Reshaping an antibody Fv against a dinitrogenase iron-molybdenum cofactor biosynthesis domain-containing protein

The Fv covered two helices and their neighbouring loops on a dinitrogenase iron-molybdenum cofactor biosynthesis domain-containing protein, a surface where leucines lay among glutamates, lysines and other polar side chains. Every structure and binding effect described here was computed, and none was measured.

Target sequence: MKLVIPTNTKKGLDDKIADHFGRCQTYTFLNEKGEVVEIINNTSEHMGGKGLPPELMKKHGARVLLCGDIGPRAINLCQELGIEVYVCQAETVREIFKMWKNNKLKKAGAEDACEEHRI

Starting Fv: VH: QVQLVQSGAEVKKPGASVKVSCKAFGYTFTSGLIHWVRQAPGQGLEWVGWILVYFGFTNYAQKFQGRVTMTRDTSISTAYMELSRLRSDDTAVYYCARLSLPDTSDRIWGQGTMVTVSS VL: DIQMTQSPSSVSASVGDRVTIACRASESVINFFNWYQQRPGKAPQLLIYAASNLASGVPSRFSGSGSGTDFTLTINSLQPEDFATYYCQQYERAISTFGGGTKLEIK

Modelled complex:
């Protein structure tokens, strides 16, 4: 089971969480122990490629998305794909993972989104 | 405009297979999921599964595991559902649908395909 | 799989009546929950999404409420075109499920 965090570099656990879940440069994947298992470039439509960001996350085996900002359309697609979404203000991959691991995050509902970044 | 157009009615004998097609018009076929839902005469809706069109990943209801196969041909914007080892209680209208999408105007159902299984 | 239990299975009502339909999930679905209307001989159509939001073009006499496990569809002034079957659906899990349906008939 993998978690995915939108990022903009390949620094791993010390990388900063990207501002926009879909227009980020990279996706950092962790296992349940919080170890980095993969870092990929964002090849989705939002970055000039193909496929929506949740579809790319599903392809790479994500079951959980931890992000700072996401729109309701993306949340709903994630849920259909079996990807649970958690939205939290955190600075680094390490920080948001620790919050999730310690049950400090609330799972997003269908309309839990930042109005400024609706997609 | 935005449409899902399904293949015609089928009459099959027990033990046979059926393959229903669902052709998409008026939107980017590779964006998102195609769901399949069936309805036996006088009965409610039963979810069969989905296909993530771009990558071809599938997810099936447990009841249909091992008997259903969902595929697509992106060159002709067509999704398929094949059900094998047919029984009389597989008699139903089979719908393809886009159920959860970024735009509610694109949440559409095909017209349905009646599959009758009789000796 | 999450079981979705609708009640009643059928209801007989007159034009102008207020009708309430319930749907209960066996586990919390938060608000990853829709209502559909199906007229005889037609494919289902989205009526309510995310538990309480009207789909485009749906009259304001329809309303949805609830979260977690208990959900309600209300029709405040029944019209002739509302005689149909209504289904709830959850998609909180990757395996989606529908309720058994509620058939709304003219009295």
């Amino acid at each position: 089971m993998k978690l995915v965090i939108p990022t903009n570099t390949k620094k791993g656990l010390d990388d900063k969480i990207a501002d926009h879940f879909g227009r980020c440069q990279t996706y950092t994947f962790l296992n349940e122990k919080g170890e980095v298992v993969e870092i990929i470039n964002n090849t989705s439509e939002h970055m000039g490629g193909k496929g929506l960001p949740p579809e790319l996350m599903k392809k790479h085996g994500a079951r959980v998305l931890l992000c700072g900002d996401i729109g309701p359309r993306a949340i709903n697609l994630c849920q259909e794909l079996g990807i649970e979404v958690y939205v939290c203000q955190a600075e680094t991959v390490r920080e948001i993972f620790k919050m999730w691991k310690n049950n400090k995050l609330k799972k997003a509902g269908a309309e839990d989104a930042c109005e400024e970044h609706r997609i | 405009q935005v449409q899902l157009v399904q293949s015609g009615a089928e009459v099959k004998k027990p033990g046979a297979s059926v393959k229903v097609s669902c052709k998409a018009f008026g939107y980017t076929f590779t964006s998102g999921l195609i769901h399949w839902v069936r309805q036996a005469p006088g009965q409610g809706l039963e979810w069969v599964g989905w296909i993530l069109v771009y990558f071809g990943f599938t997810n099936y209801a447990q009841k249909f595991q091992g008997r259903v196969t969902m595929t697509r041909d992106t060159s002709i914007s067509t999704a398929y559902m094949e059900l094998s080892r047919l029984r009389s209680d597989d008699t139903a209208v089979y719908y393809c649908a886009r159920l959860s999408l970024p735009d509610t105007s694109d949440r559409i159902w095909g017209q349905g395909t009646m599959v009758t299984v009789s000796s | 799989d999450i079981q979705m239990t609708q009640s009643p299975s059928s209801v007989s009502a007159s034009v102008g009546d207020r009708v309430t339909i319930a749907c209960r999930a066996s586990e919390s679905v938060i608000n990853f929950f829709n209502w559909y209307q199906q007229r005889p001989g037609k494919a289902p159509q989205l009526l309510i999404y995310a538990a309480s939001n009207l789909a485009s073009g749906v009259p304001s006499r329809f309303s949805g409420s609830g979260s977690g496990t208990d959900f309600t569809l209300t029709i405040n002034s029944l019209q002739p075109e509302d005689f149909a079957t209504y289904y709830c659906q959850q998609y909180e899990r990757a395996i989606s499920t529908f309720g058994g349906g509620t058939k709304l008939e003219i009295k």

Numbering runs sequentially along each chain, with no antibody scheme. Binder residues are marked VH or VL, and unmarked residues belong to the target. At the start, VH lay across Glu55, Lys59, Glu80 and Leu81, while VL covered Asn76, Gln79 and the stretch from Lys107 to Glu111. Each step was built on, and judged against, the best design so far.

1. With aspartate in place of VH Ser100, asparagine in place of VH Asp103, threonine in place of VL Asn31 and glycine in place of VL Ala55, predicted recognition deteriorated. VH Ser100, in CDR-H3, had rested against Glu80, and the aspartate set a negative charge beside that carboxylate. Repulsion may have outweighed the new hydrogen bond from VL Thr31 to Glu111. The starting design was kept.

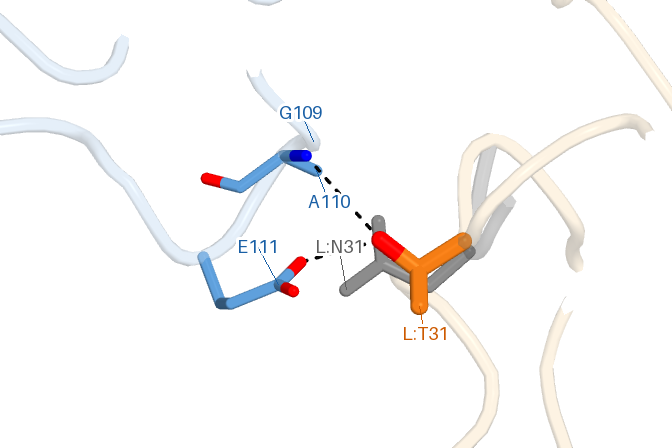
Threonine (orange) in place of VL Asn31 (gray), with target Gly109, Ala110 and Glu111 (blue). Dashes in these pictures mark polar contacts in a single prediction; the text counts only contacts that most of the models share.

2. After isoleucine went in place of VH Leu33, lysine in place of VH Ser100, arginine in place of VH Pro102 and serine in place of VL Ala94, modelled binding was far weaker. VH Leu33 and VH Ser100 had both leaned on Glu80, and VH Pro102 on Arg73. Lysine might seem a natural partner for Glu80, but no reliable complex emerged to show where it went.

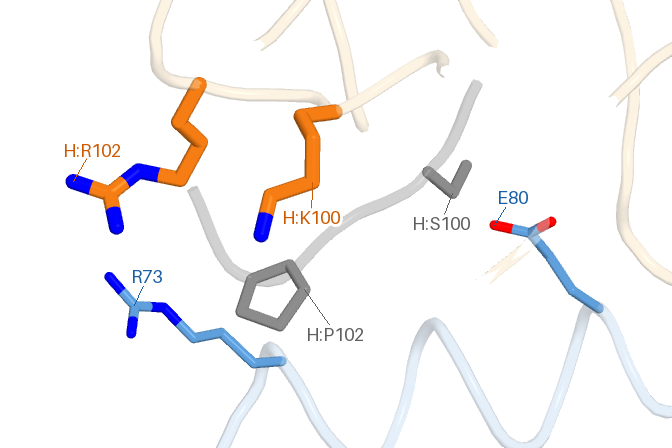
Arginine in place of VH Pro102 and lysine in place of VH Ser100, overlaid on the earlier pose near Arg73 and Glu80.

3. Lysine in place of VH Gly32, histidine in place of VH Phe55, valine in place of VL Asn31 and lysine in place of VL Tyr49 merited a look, because they severely impaired predicted binding. The backbone of VH Gly32, in CDR-H1, had hydrogen-bonded to Glu55, and VH Phe55 had covered Glu55 and Lys59. A long side chain may not fit where the glycine sat, though the variant could not be placed with confidence.

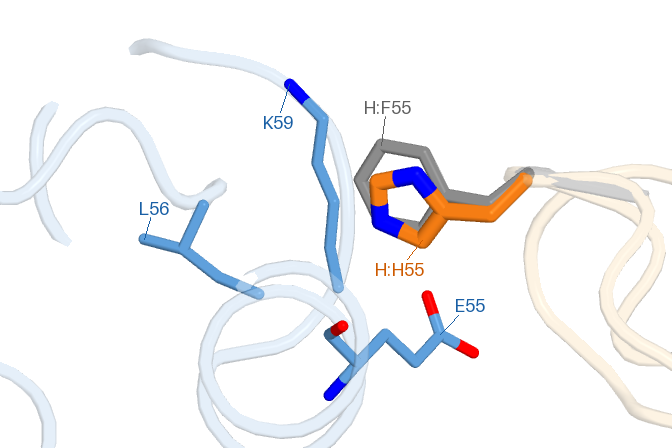
Histidine in place of VH Phe55, overlaid on the earlier pose near Glu55, Leu56 and Lys59.

4. When aspartate was introduced in place of VH Ser31, leucine in place of VH Phe55, threonine in place of VH Asp103 and glutamate in place of VL Tyr91, the computed verdict was severe impairment. The swaps removed aromatic rings from both chains, including VL Tyr91, which had hydrogen-bonded to Asn76. Lost packing was a plausible cause, but the new geometry remained uncertain.

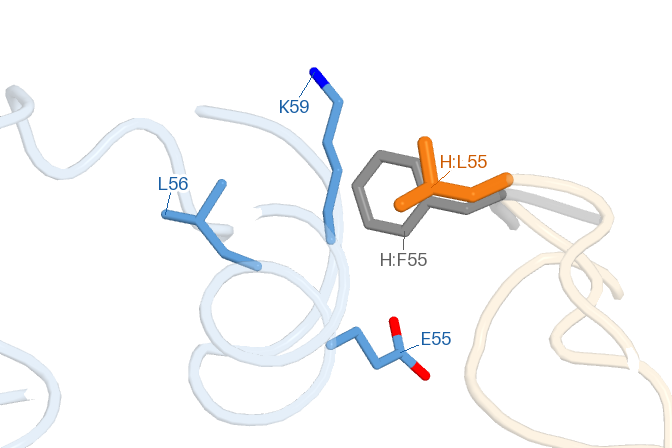
Leucine in place of VH Phe55, set on the earlier pose beside Glu55, Leu56 and Lys59.

5. With tyrosine in place of VH Gly32, lysine in place of VH Leu33, arginine in place of VH Trp50 and valine in place of VL Ile30, predicted recognition deteriorated sharply. VH Leu33 and VH Trp50 had given Leu81 a hydrophobic cover. Charged side chains probably served that leucine poorly, although there was no dependable structure to check.

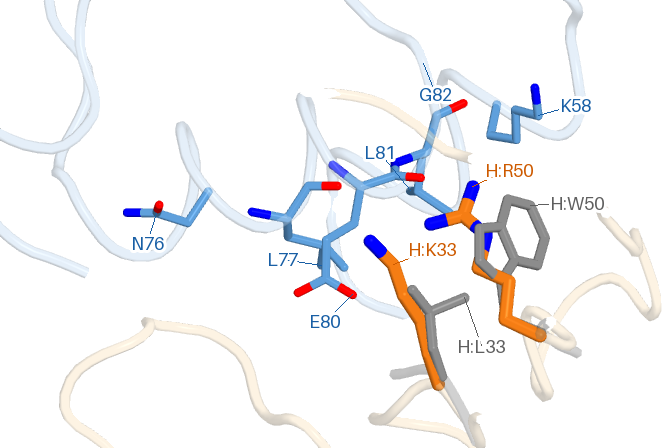
Lysine in place of VH Leu33 and arginine in place of VH Trp50, set on the earlier pose near Leu77, Glu80 and Leu81.

6. After phenylalanine went in place of VH Thr30, lysine in place of VH Leu33, isoleucine in place of VH Leu52 and alanine in place of VH Pro102, modelled binding was much weaker. No convincing pose emerged. Lysine again replaced a nonpolar neighbour of Leu81, but the packing of VH Leu52 against Glu55 and Leu81, or of VH Pro102 against Arg73, may also have suffered.

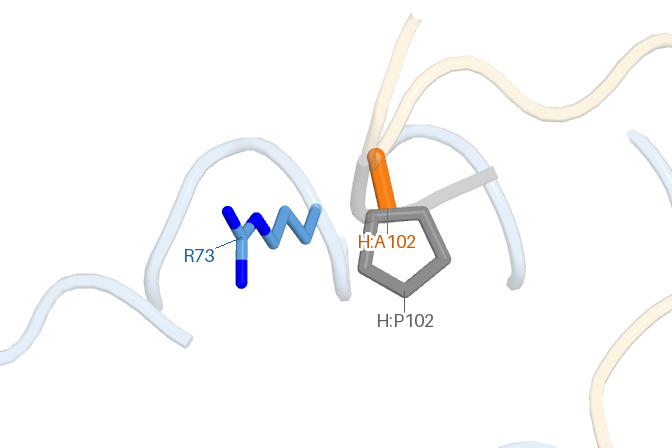
Alanine in place of VH Pro102, overlaid on the earlier pose beside Arg73.

7. Tyrosines in place of VH Ser31 and VH Ser100, tryptophan in place of VH Tyr54 and aspartate in place of VL Glu92 deserved attention for greatly impairing predicted binding. VH Tyr54 had lain on Lys50 and Gly51, and VL Glu92 had paired with Lys107. Every VH swap added bulk, so crowding was possible, but the complex was too uncertain to tell.

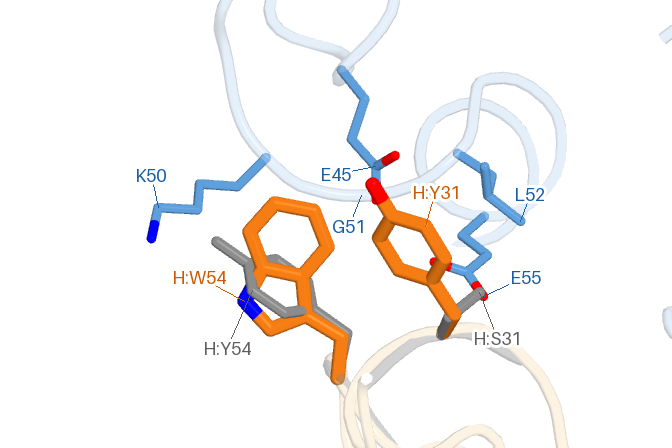
Tyrosine in place of VH Ser31 and tryptophan in place of VH Tyr54, set on the earlier pose near Lys50, Gly51, Leu52 and Glu55.

8. When glutamate was introduced in place of VH Gly32, aspartate in place of VH Pro102, lysine in place of VL Asn53 and histidine in place of VL Ala94, the computed verdict was a large loss. The glutamate replaced a partner of the acidic Glu55, and the histidine replaced a small residue grazing Gln79 through Gly82. Without a trustworthy pose, repulsion and crowding remained conjectures.

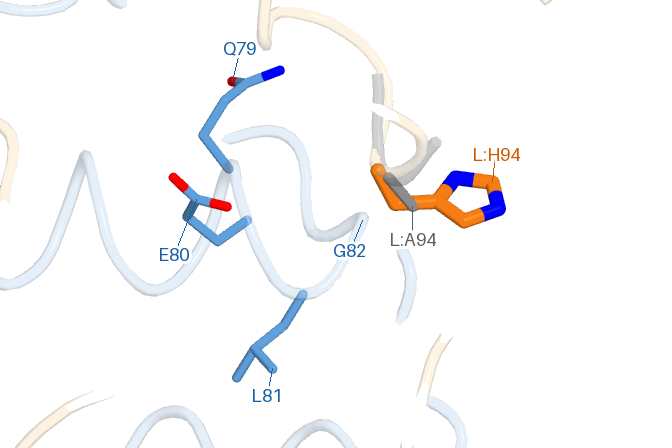
Histidine in place of VL Ala94, with Gln79, Glu80, Leu81 and Gly82.

9. With tyrosine in place of VH Phe55 and glycine in place of VL Ala94, predicted recognition improved. The CDR-H2 tyrosine kept the packing against Glu55 and Lys59 and also reached Leu56. The CDR-L3 glycine made a main-chain hydrogen bond with the backbone of Gln79, perhaps because losing the methyl allowed a closer approach. VH Asp103 also gained a salt bridge to Arg73. Neither swap was tested alone, and both entered the best design so far.

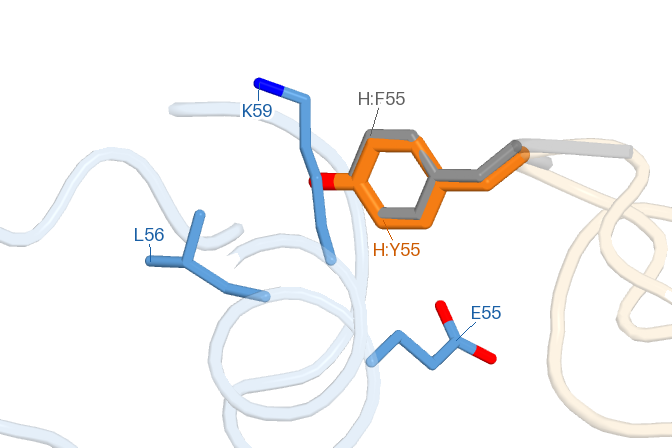
Tyrosine in place of VH Phe55, with Glu55, Leu56 and Lys59.

10. After lysine went in place of VH Ser31, glutamate in place of VH Gly32 and leucines in place of VH Pro102 and VL Tyr91, modelled binding was far weaker. VH Glu32 formed a salt bridge with Arg73 but gave up the backbone bond to Glu55. VH Leu102 kept the proline's partners, while VL Leu91 left Asn76 for Gln79 and Glu80. Contacts with Gly51 and the Ala110 backbone also disappeared, suggesting a broadly loosened fit.

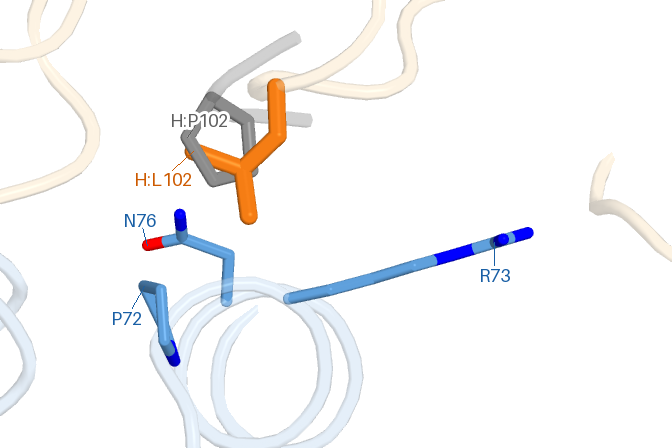
Leucine in place of VH Pro102, with Pro72, Arg73 and Asn76.

11. Leucine in place of VH Phe57, arginine in place of VH Pro102 and tyrosines in place of VL Ile30 and VL Ser96 merited a look, because they improved predicted binding. The Fv shifted, and VH Arg102 lay against Leu52, away from the proline's site by Arg73. VH Leu57 still covered Lys58 and Lys59, VL Tyr30 still met Lys107, and VL Tyr96 only brushed Glu80. VL Tyr91 gained packing against Gln79 and Glu80, while VH His35 and VH Trp50 lost their hydrogen bonds to Glu80. This mixed exchange did not clearly explain the gain. All four swaps were carried forward.

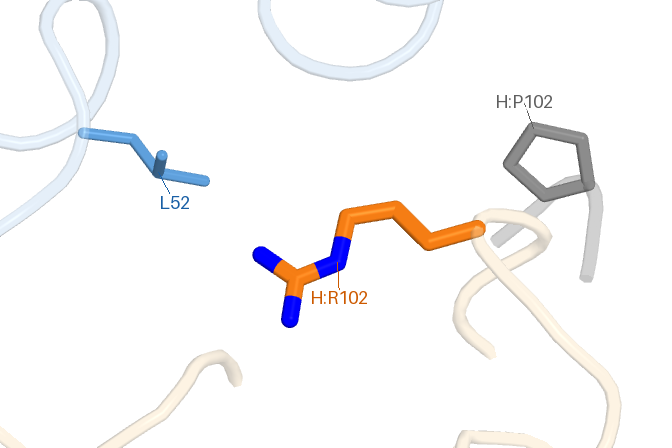
Arginine in place of VH Pro102 beside Leu52, with the old binder overlaid on the new pose.

12. When asparagines were introduced in place of VH Tyr55, VL Phe32 and VL Arg93, with histidine in place of VL Gly94, the computed verdict was severe impairment. No reliable arrangement was found. Removing the rings that covered Glu55 and Gln79 probably cost packing, and histidine may have disturbed the backbone bond between VL Gly94 and Gln79.

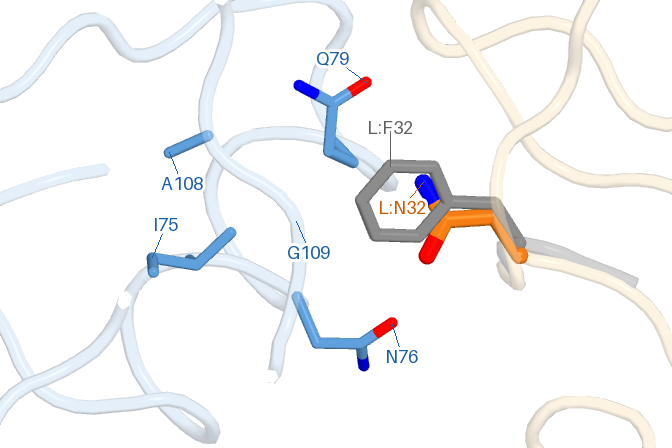
Asparagine in place of VL Phe32, overlaid on the earlier pose near Ile75, Gln79 and Gly109.

13. With threonine in place of VL Asn31 and phenylalanine in place of VL Tyr91, predicted recognition deteriorated. The threonine traded contact with Ala110 for a hydrogen bond to Glu111. The phenylalanine, lacking a hydroxyl, lost the bond to Asn76 and lay only against Gln79, no longer reaching Glu80. Either swap could have been responsible.

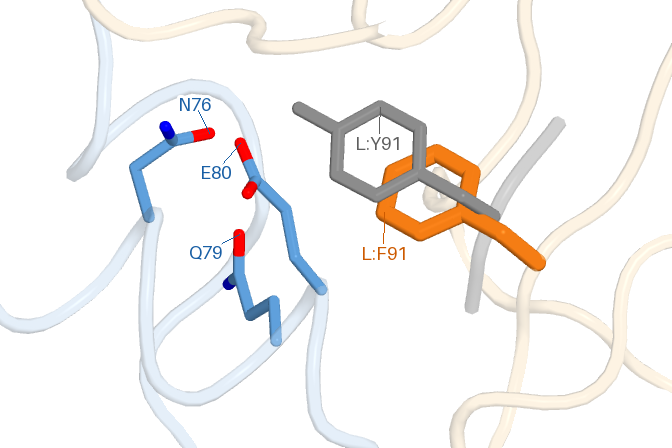
Phenylalanine in place of VL Tyr91, with Asn76, Gln79 and Glu80.

14. After alanine went in place of VH Trp50 and aspartate in place of VL Glu92, modelled binding was weaker. The shorter acid kept the salt bridge to Lys107 and no longer sat close to Glu84, which looked harmless. Alanine could not reach Leu81 as the indole had, making it the likelier cause, though VL Tyr91 also slipped off Gln79.

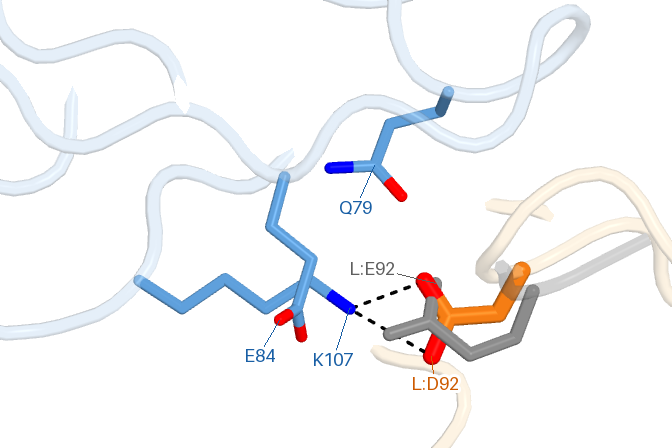
Aspartate in place of VL Glu92, with Gln79, Glu84 and Lys107.

15. Tyrosines in place of VH Leu52 and VH Ser100, histidine in place of VH Leu99 and arginine in place of VL Tyr96 deserved attention for greatly impairing predicted binding. The Fv moved and gained polar contacts, including a hydrogen bond from VH Tyr52 to Glu55 and a salt bridge from VL Arg96 to Glu80. However, VH positions 33 and 52 both came off Leu81, which suggested that the new bonds could not replace hydrophobic burial.

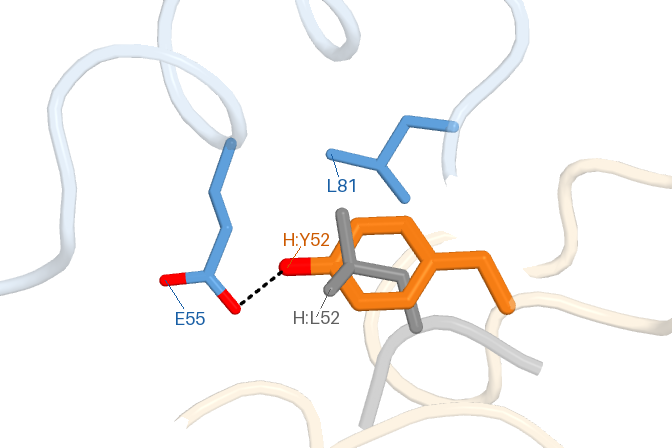
Tyrosine in place of VH Leu52, with Glu55 and Leu81.

16. When aspartate was introduced in place of VH Thr28, leucine in place of VH Tyr54, phenylalanine in place of VL Tyr91 and lysine in place of VL Glu92, the computed verdict was improvement. VH Asp28 made no steady contact, and VH Leu54 stayed on Lys50. VL Phe91 again lost Asn76 but this time kept Glu80. VL Lys92 removed an acid near Glu84, yet turned the Lys107 salt bridge into a meeting of like charges, so charge alone gave no clear explanation. The gain may have come from nearby, where VL Arg93 bonded through its backbone to Gln79 and lay against Glu84, and VH Trp50 regained the Glu80 backbone. These swaps were kept.

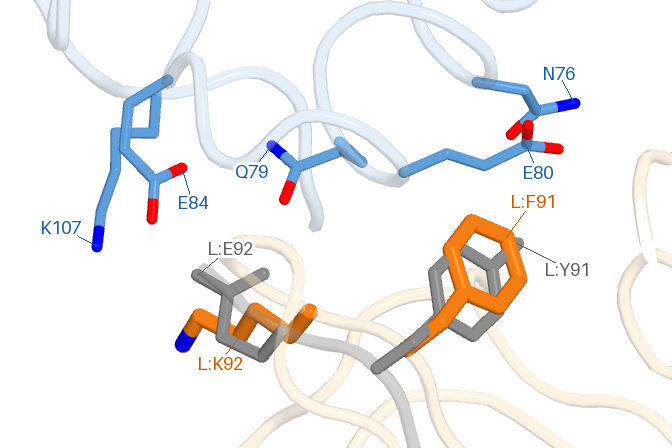
Phenylalanine in place of VL Tyr91 and lysine in place of VL Glu92, with Asn76, Gln79, Glu80, Glu84 and Lys107.

The design from step 16 was the best overall, with a confidently modelled interface and far better predicted binding than the start. It combined the swaps of steps 9, 11 and 16.

Final Fv: VH: QVQLVQSGAEVKKPGASVKVSCKAFGYDFTSGLIHWVRQAPGQGLEWVGWILVLYGLTNYAQKFQGRVTMTRDTSISTAYMELSRLRSDDTAVYYCARLSLRDTSDRIWGQGTMVTVSS VL: DIQMTQSPSSVSASVGDRVTIACRASESVYNFFNWYQQRPGKAPQLLIYAASNLASGVPSRFSGSGSGTDFTLTINSLQPEDFATYYCQQFKRGIYTFGGGTKLEIK

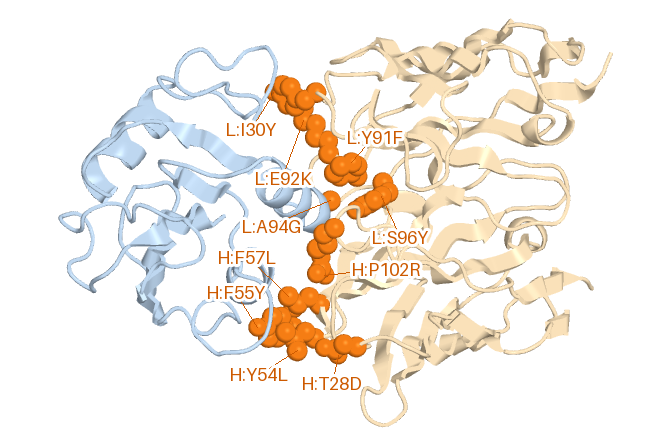
The final complex, with the target pale blue, the binder pale orange and side chains that differ from the start as orange spheres.

The predictions favored a hydrophobic cover for Leu81, supplied by VH Leu33, VH Trp50 and VH Leu52. Across Glu55 and Lys59 they favored a large ring at VH 55, tyrosine in the best design, while leucine sufficed at VH 54 and VH 57. In CDR-H3, the small VH Ser100 hydrogen-bonded to Glu80, and the long VH Arg102 lay on Leu52 and Leu77 while pairing with Glu55. Around Gln79, the preferred arrangement was aromatic packing from VL 32 and VL 91, with backbone hydrogen bonds from VL Arg93 and VL Gly94.

The predictions disfavored designs that uncovered Leu81, put large side chains at VH 32 or VL 94, or added charge or bulk at VH 100. New salt bridges were a poor guide to the outcome. Because swaps always came in groups, these preferences describe combinations more securely than any single residue.